The target was a glycosyltransferase 2-like domain-containing protein from Actinomycetes. Its binding site combined a largely hydrophobic helical surface with neighbouring loops and several arginines.

Target sequence: MSAATVSVCVPAYQAGRYIADTVSSVLAQTFDDFELVVLDNASTDATPEILRGFADPRLKVLRNDRVLPLAENWNRVVAASSGRFVKVLCADDLLHPDCVRRQYEVLATDPGIALVCSRRDMINETGEVLAANRGLRGLVGRHEASAVIRKIVRHGGNPLGEPGGALFRREQFDAVGGWDARWTFPMDLALWIGLLGHGDFFGQPESLAAFRIGRDSLSARAQRAEYAEQRALSEGLAGDPGWGVRPVDRLVGAAMAPGARLRRQALFLVAKRQGERG

Starting minibinder, 94 residues: MSREERRYEELWEELYELLKKVLPKVSLQRVLDIVEDVLDEFRERQRRRLRRRAGSRSDSEEEFDYLYEKYPPSMLELLEFLEDIIKALKEAAR

All structures and changes in binding were computed, not measured. Each candidate was compared with the baseline, the best design up to that point.

## Candidate 1: Y8W+D65Q

The predicted effect of Y8W+D65Q was to reduce binding. Binder Asp65, in helix 3, had formed a salt bridge with target Arg154, while Tyr8, in helix 1, only grazed target Pro258. Losing the charge may have mattered, but the variant could not be placed reliably on the target, and both edits were dropped.

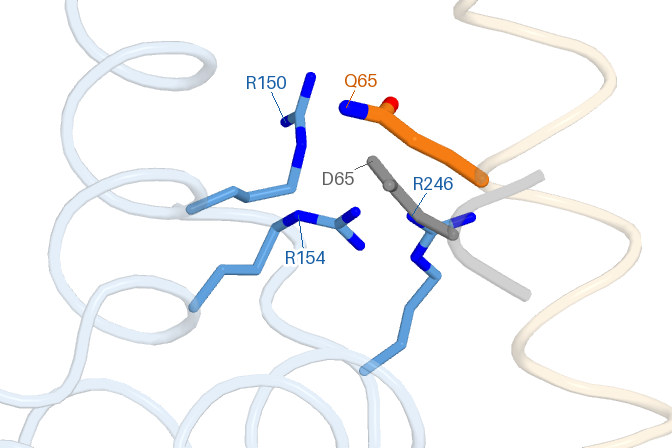
D65Q near target Arg150, Arg154 and Arg246, with the old side chain gray, the new one orange and target residues blue. The close-ups each come from a single predicted structure, whose polar contacts are dashed; some don't hold up in repeat predictions, and the text doesn't count them.

## Candidate 2: D33R

With D33R, binding was expected to fall far below the baseline. Asp33, in binder helix 2, had paired with target Arg134. No dependable pose emerged, but the reversal probably replaced attraction with repulsion. Asp33 was retained.

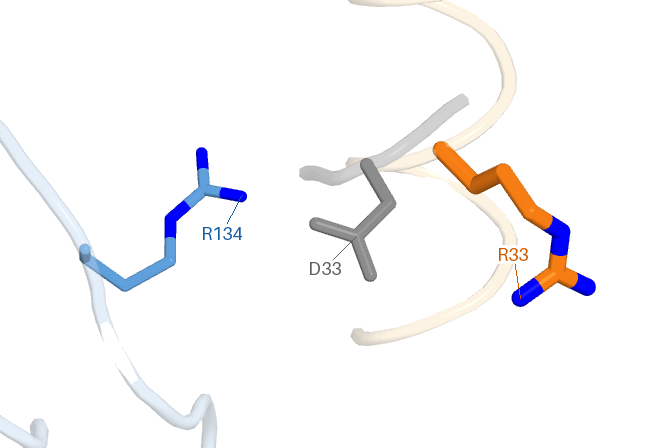
D33R beside target Arg134.

## Candidate 3: Y8F+E61D

Y8F+E61D appeared detrimental to modelled binding and was set aside. The edits removed the hydroxyl of binder Tyr8, at the fringe of the interface, and shortened Glu61, a helix 3 residue with no persistent target contact. The contacts did not explain the decline.

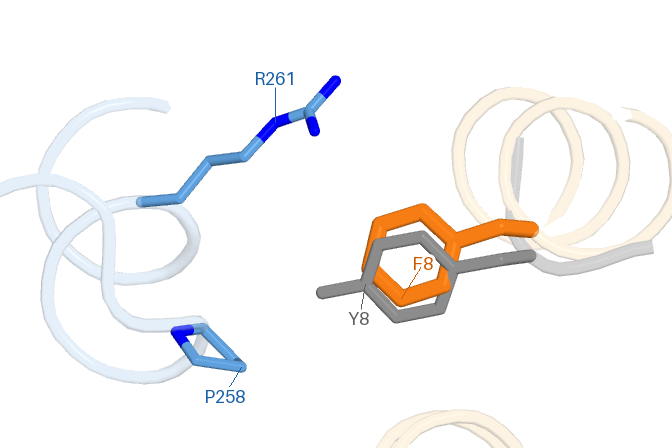
Y8F laid onto the baseline pose, with target Pro258 and Arg261.

## Candidate 4: Y8L+Q29H

With Y8L+Q29H on the binder, predicted affinity decreased sharply. Tyr8 had made little contact, but Gln29, in binder helix 2, had rested against target Ala131 and hydrogen-bonded to the backbone of Ala132. A histidine ring may not reproduce the reach of that flexible amide, although its placement was uncertain. Neither edit was kept.

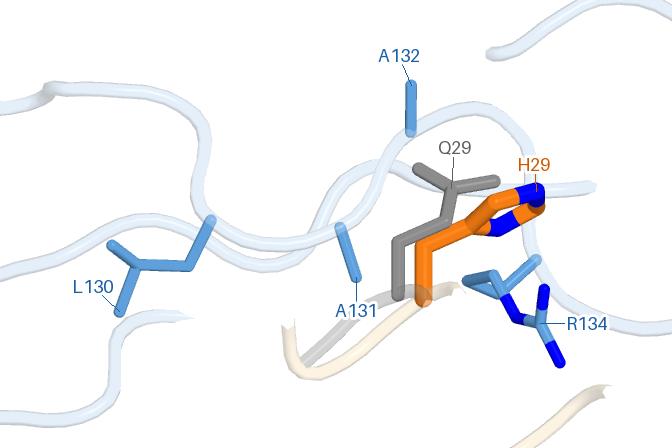
Q29H superimposed on the baseline pose, with target Leu130, Ala131, Ala132 and Arg134.

## Candidate 5: Q29E+E69G

For computed binding, Q29E+E69G was very harmful, and the baseline stood. Unlike glutamine, glutamate cannot donate a side-chain hydrogen bond, which may have broken the link to target Ala132. Binder Glu69 had only brushed target Arg246, but glycine could have loosened helix 3. No reliable pose supported either reading.

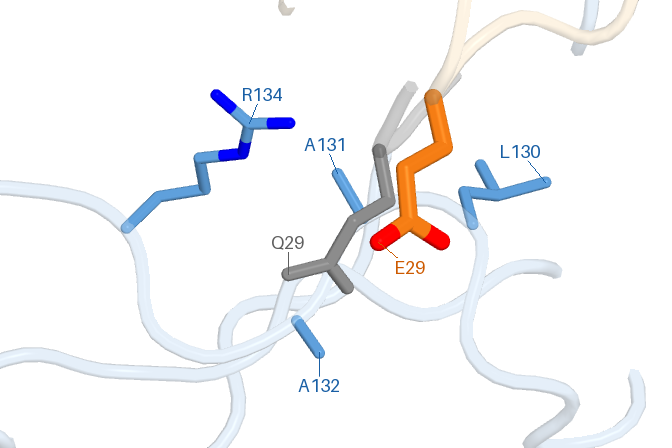
Q29E beside target Leu130, Ala131, Ala132 and Arg134.

## Candidate 6: P24R+L32V

P24R+L32V greatly reduced predicted binding and was discarded. Leu32, in binder helix 2, had nestled among target Met122, Arg134 and Arg263, a space that valine would probably underfill. Pro24, in binder helix 1, had lightly touched target Arg273, where another arginine could be repelled.

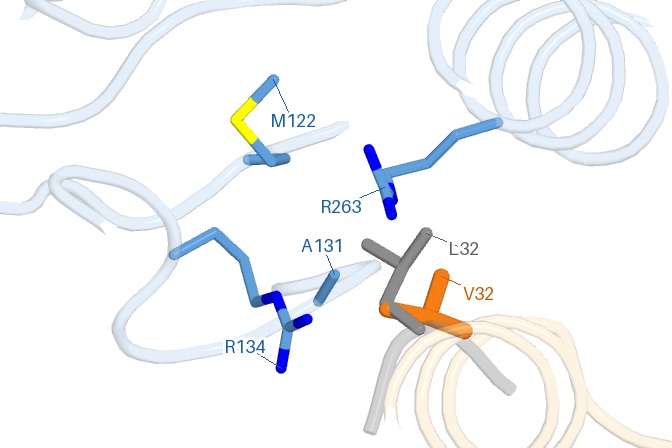
L32V with target Met122, Ala131, Arg134 and Arg263.

## Candidate 7: D65W

With D65W, binding was expected to decrease relative to the baseline. The tryptophan's contacts could not be established, but a neutral ring cannot replace the salt bridge to target Arg154. This single edit suggested that the acid was useful, and binder Asp65 stayed.

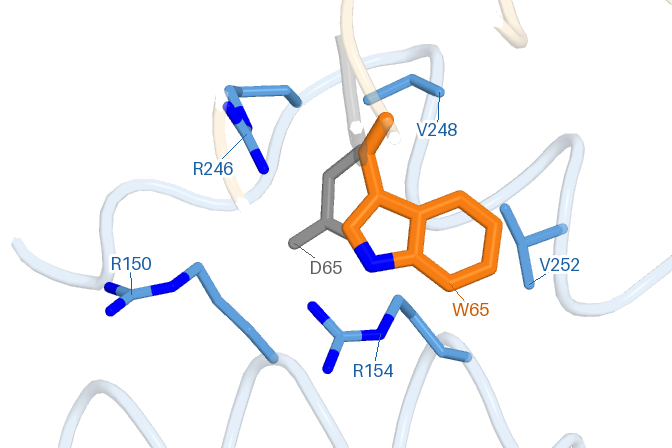
D65W with target Arg150, Arg154, Arg246, Val248 and Val252.

## Candidate 8: L39R+D40K

L39R+D40K appeared strongly detrimental to predicted binding and was not adopted. In binder helix 2, Leu39 had skimmed target Gly259 and Arg263, and Asp40 had formed a salt bridge with target Arg137. Adding positive charges opposite these arginines probably caused repulsion, on top of removing the bridge.

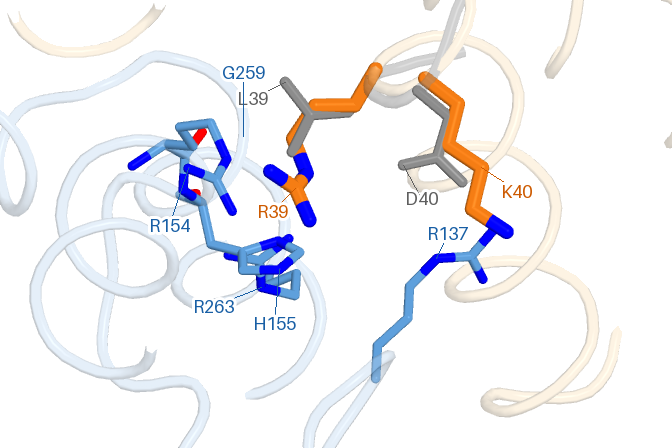
L39R+D40K laid onto the baseline pose, with target Arg137, Arg154, His155, Gly259 and Arg263.

## Candidate 9: E62Y

With E62Y on the binder, computed affinity decreased. Glu62, in helix 3, had no stable partner on the target, and the variant's pose was uncertain, so the contacts offered no explanation. The baseline was unchanged.

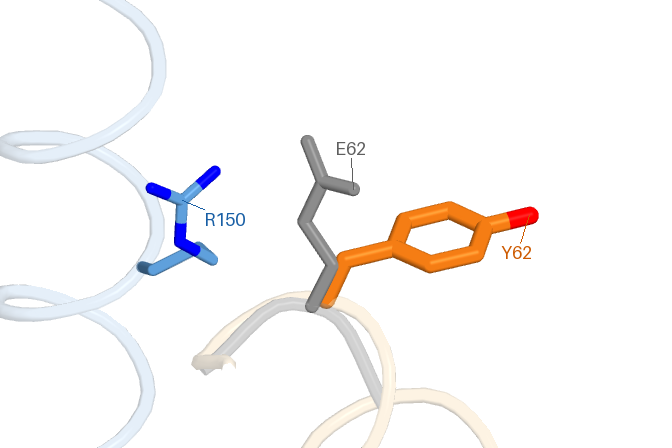
E62Y overlaid on the baseline pose, with target Arg150.

## Candidate 10: W12E+Q29V

For modelled binding, W12E+Q29V was highly damaging. Trp12, in binder helix 1, had lain against target Pro258, Arg261, Leu262 and Gln265, and glutamate offered less packing surface. Valine at binder position 29 could not make the side-chain hydrogen bond to target Ala132. Their effects could not be separated, and both were dropped.

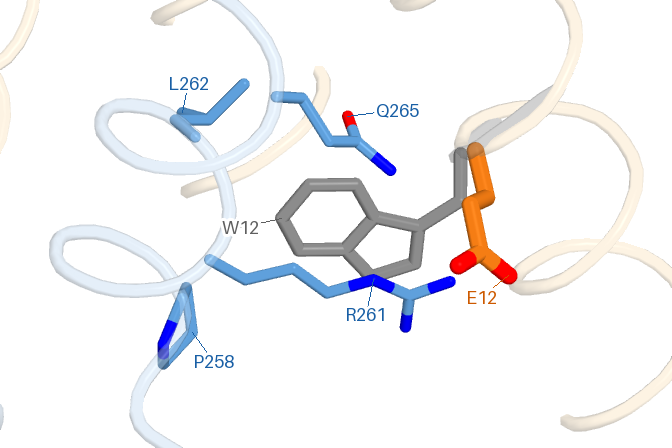
W12E laid onto the baseline pose, with target Pro258, Arg261, Leu262 and Gln265.

## Candidate 11: Q29F+D65Q

Q29F+D65Q weakened predicted binding substantially and was rejected. It removed both the amide that bonded to target Ala132 and the charge that paired with target Arg154. Every candidate replacing binder Gln29 had fallen steeply, which implicated that residue, although it was never edited alone.

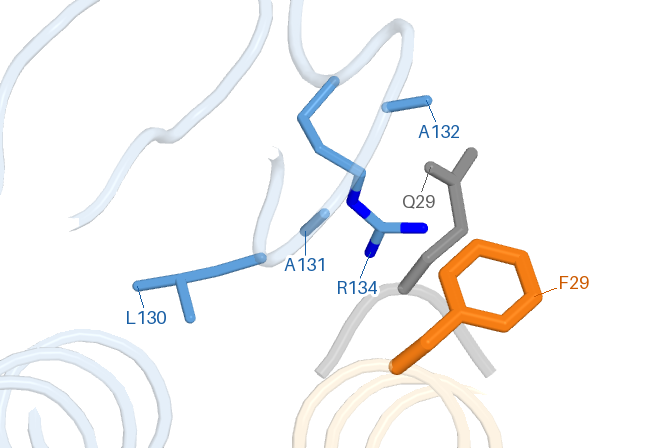
Q29F beside target Leu130, Ala131, Ala132 and Arg134.

## Candidate 12: W12Q+L32F

With W12Q+L32F, binding was expected to rise far above the baseline. Binder Phe32 kept leucine's contacts with target Met122, Arg134 and Arg263 and also reached Ala131 and Leu267, while binder Leu28 lost touch with Leu267. Binder Gln12 traded tryptophan's broad packing for a hydrogen bond to target Arg261.

The phenyl ring plausibly filled the space between the target's loop and helix more completely, though either edit could have driven the gain. The pair became the new baseline.

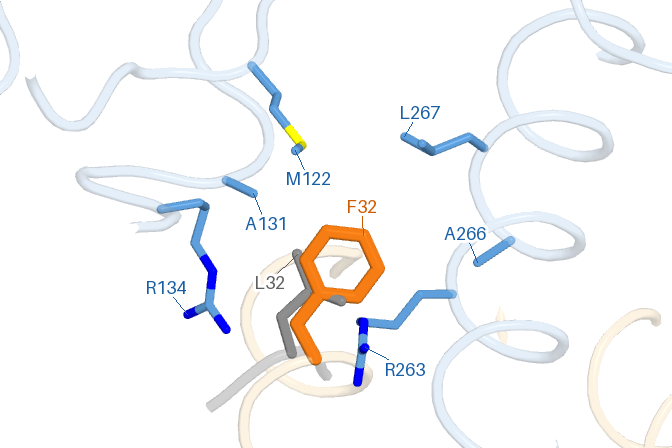
L32F among target Met122, Ala131, Arg134, Arg263, Ala266 and Leu267.

## Candidate 13: D40G+E69A

D40G+E69A appeared severely detrimental to computed binding and was discarded. In the new baseline, binder Asp40 paired with target Arg137, and binder Glu69 leaned on target Pro247 and Val248. Truncation probably sacrificed both the salt bridge and some packing, and glycine may also have destabilized helix 2.

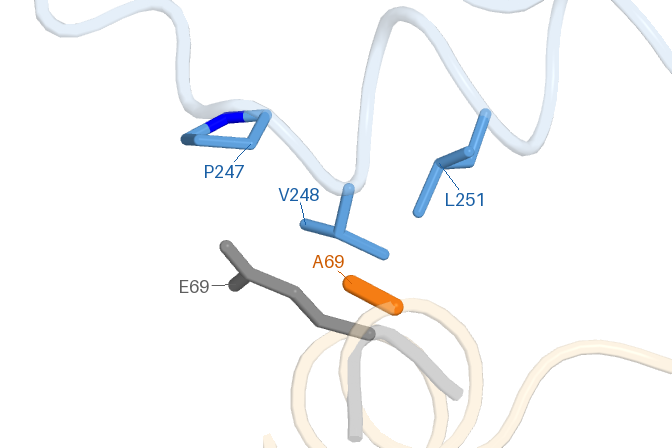
E69A superimposed on the baseline pose, with target Pro247, Val248 and Leu251.

## Candidate 14: L19V+F32W

With L19V+F32W on the binder, predicted affinity dropped steeply. Leu19, in helix 1, had contacted target Leu262, Gln265, Ala266 and Leu269, which the shorter valine might not reach. Tryptophan may have been too large for the space that held binder Phe32. No trustworthy pose distinguished these possibilities, and neither edit was retained.

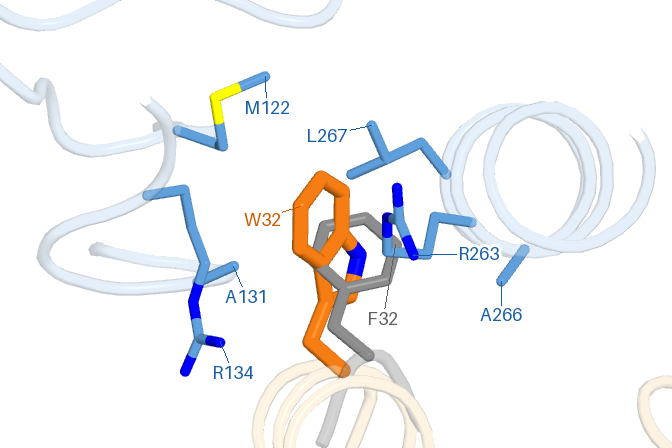
F32W among target Met122, Ala131, Arg134, Arg263, Ala266 and Leu267.

## Candidate 15: V35I+E36D

For predicted binding, V35I+E36D was highly beneficial. In binder helix 2, Val35 had touched only target Gly259, whereas Ile35 also met Leu262 and Arg263. Binder Asp36 preserved glutamate's salt bridges to target Arg134 and Arg137 and additionally engaged Arg263. Elsewhere, binder Gln12 gained contact with target Pro258.

A larger hydrophobic group beside a shorter acid apparently suited the surface around target Arg263. Both edits were carried forward, with their individual contributions unresolved.

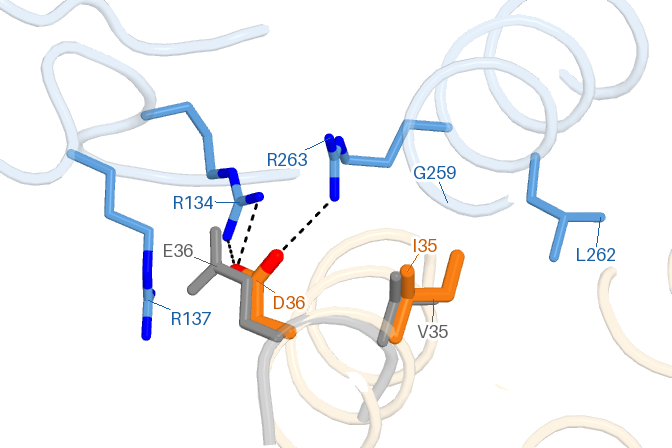
V35I+E36D with target Arg134, Arg137, Gly259, Leu262 and Arg263.

## Candidate 16: L39E

The modelled effect of L39E was to boost binding. Binder Leu39 had by now settled against target Met256. Glutamate maintained that contact and added salt bridges to target Arg137 and Arg263. Its methylene groups could evidently supply the packing while its carboxylate complemented the basic patch. The edit joined the baseline.

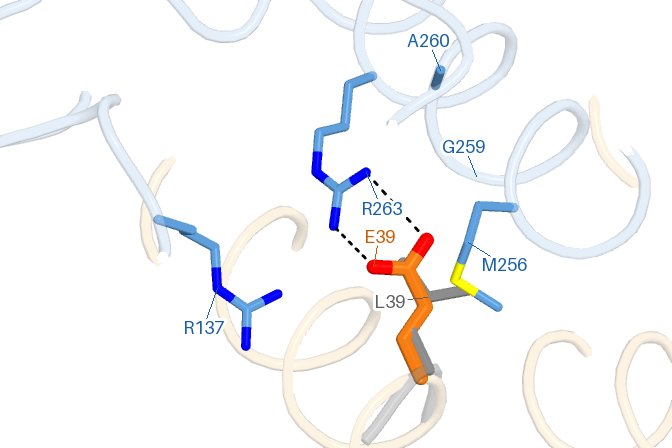
L39E with target Arg137, Met256, Gly259, Ala260 and Arg263.

## Candidate 17: Y16F+E69L

With Y16F+E69L, binding was expected to stay about level with the baseline. Phe16, in binder helix 1, retained tyrosine's contacts with target Gln265 and Leu269 and added Phe268. Binder Leu69 sat against target Pro247 and Val248 as glutamate had, and binder Pro72 gained contact with target Leu251. The extra hydrophobic contacts brought no clear advantage, so the baseline was kept.

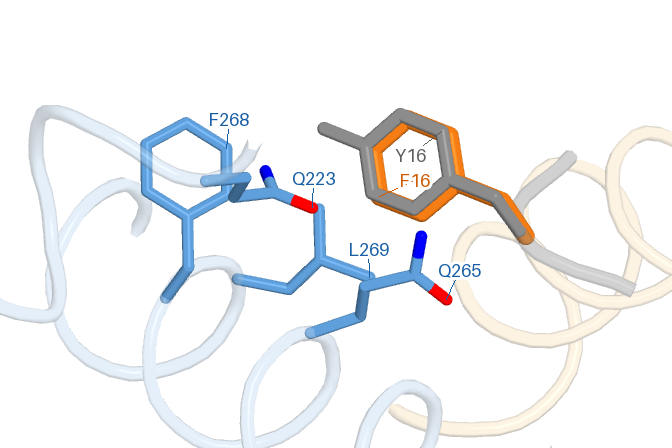
Y16F with target Gln223, Gln265, Phe268 and Leu269.

## Final design and interface preferences

The best design was candidate 16, which carried W12Q+L32F+V35I+E36D+L39E. It was predicted to bind far better than the start, and its interface was modelled with confidence.

Final sequence: MSREERRYEELQEELYELLKKVLPKVSLQRVFDIIDDVEDEFRERQRRRLRRRAGSRSDSEEEFDYLYEKYPPSMLELLEFLEDIIKALKEAAR

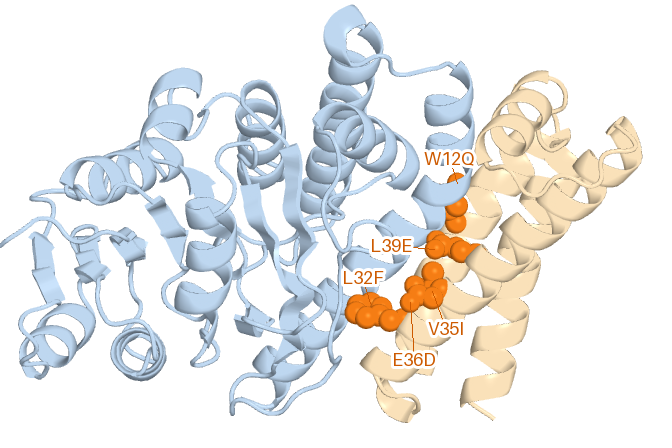
The final complex, with the target pale blue, the binder pale orange and the side chains changed by W12Q+L32F+V35I+E36D+L39E as orange spheres.

The predictions favored a hydrophobic binder face against the target helix bearing Leu262, Ala266 and Leu269, supplied by binder Leu15, Tyr16, Leu19, Leu23, Leu28 and Ile35. At binder position 32, phenylalanine featured in the best designs, whereas valine and tryptophan featured in large losses, always alongside another edit. Position 12 did not need an aromatic ring when Phe32 was present, and glutamine there bonded to target Arg261. Glutamine was also preferred at position 29, where it bonded to the target's loop backbone.

The predictions further favored acids opposite the target's arginines: binder Asp36, Glu39 and Asp40 toward the cluster of Arg134, Arg137 and Arg263, and binder Asp65 toward Arg154 and Arg246. They argued against positive charge at binder position 33 and against losing the acid at 65. On the weaker evidence of paired edits, they also disfavored basic residues at 39 and 40, a shorter side chain at 19, and glycine within the interface helices.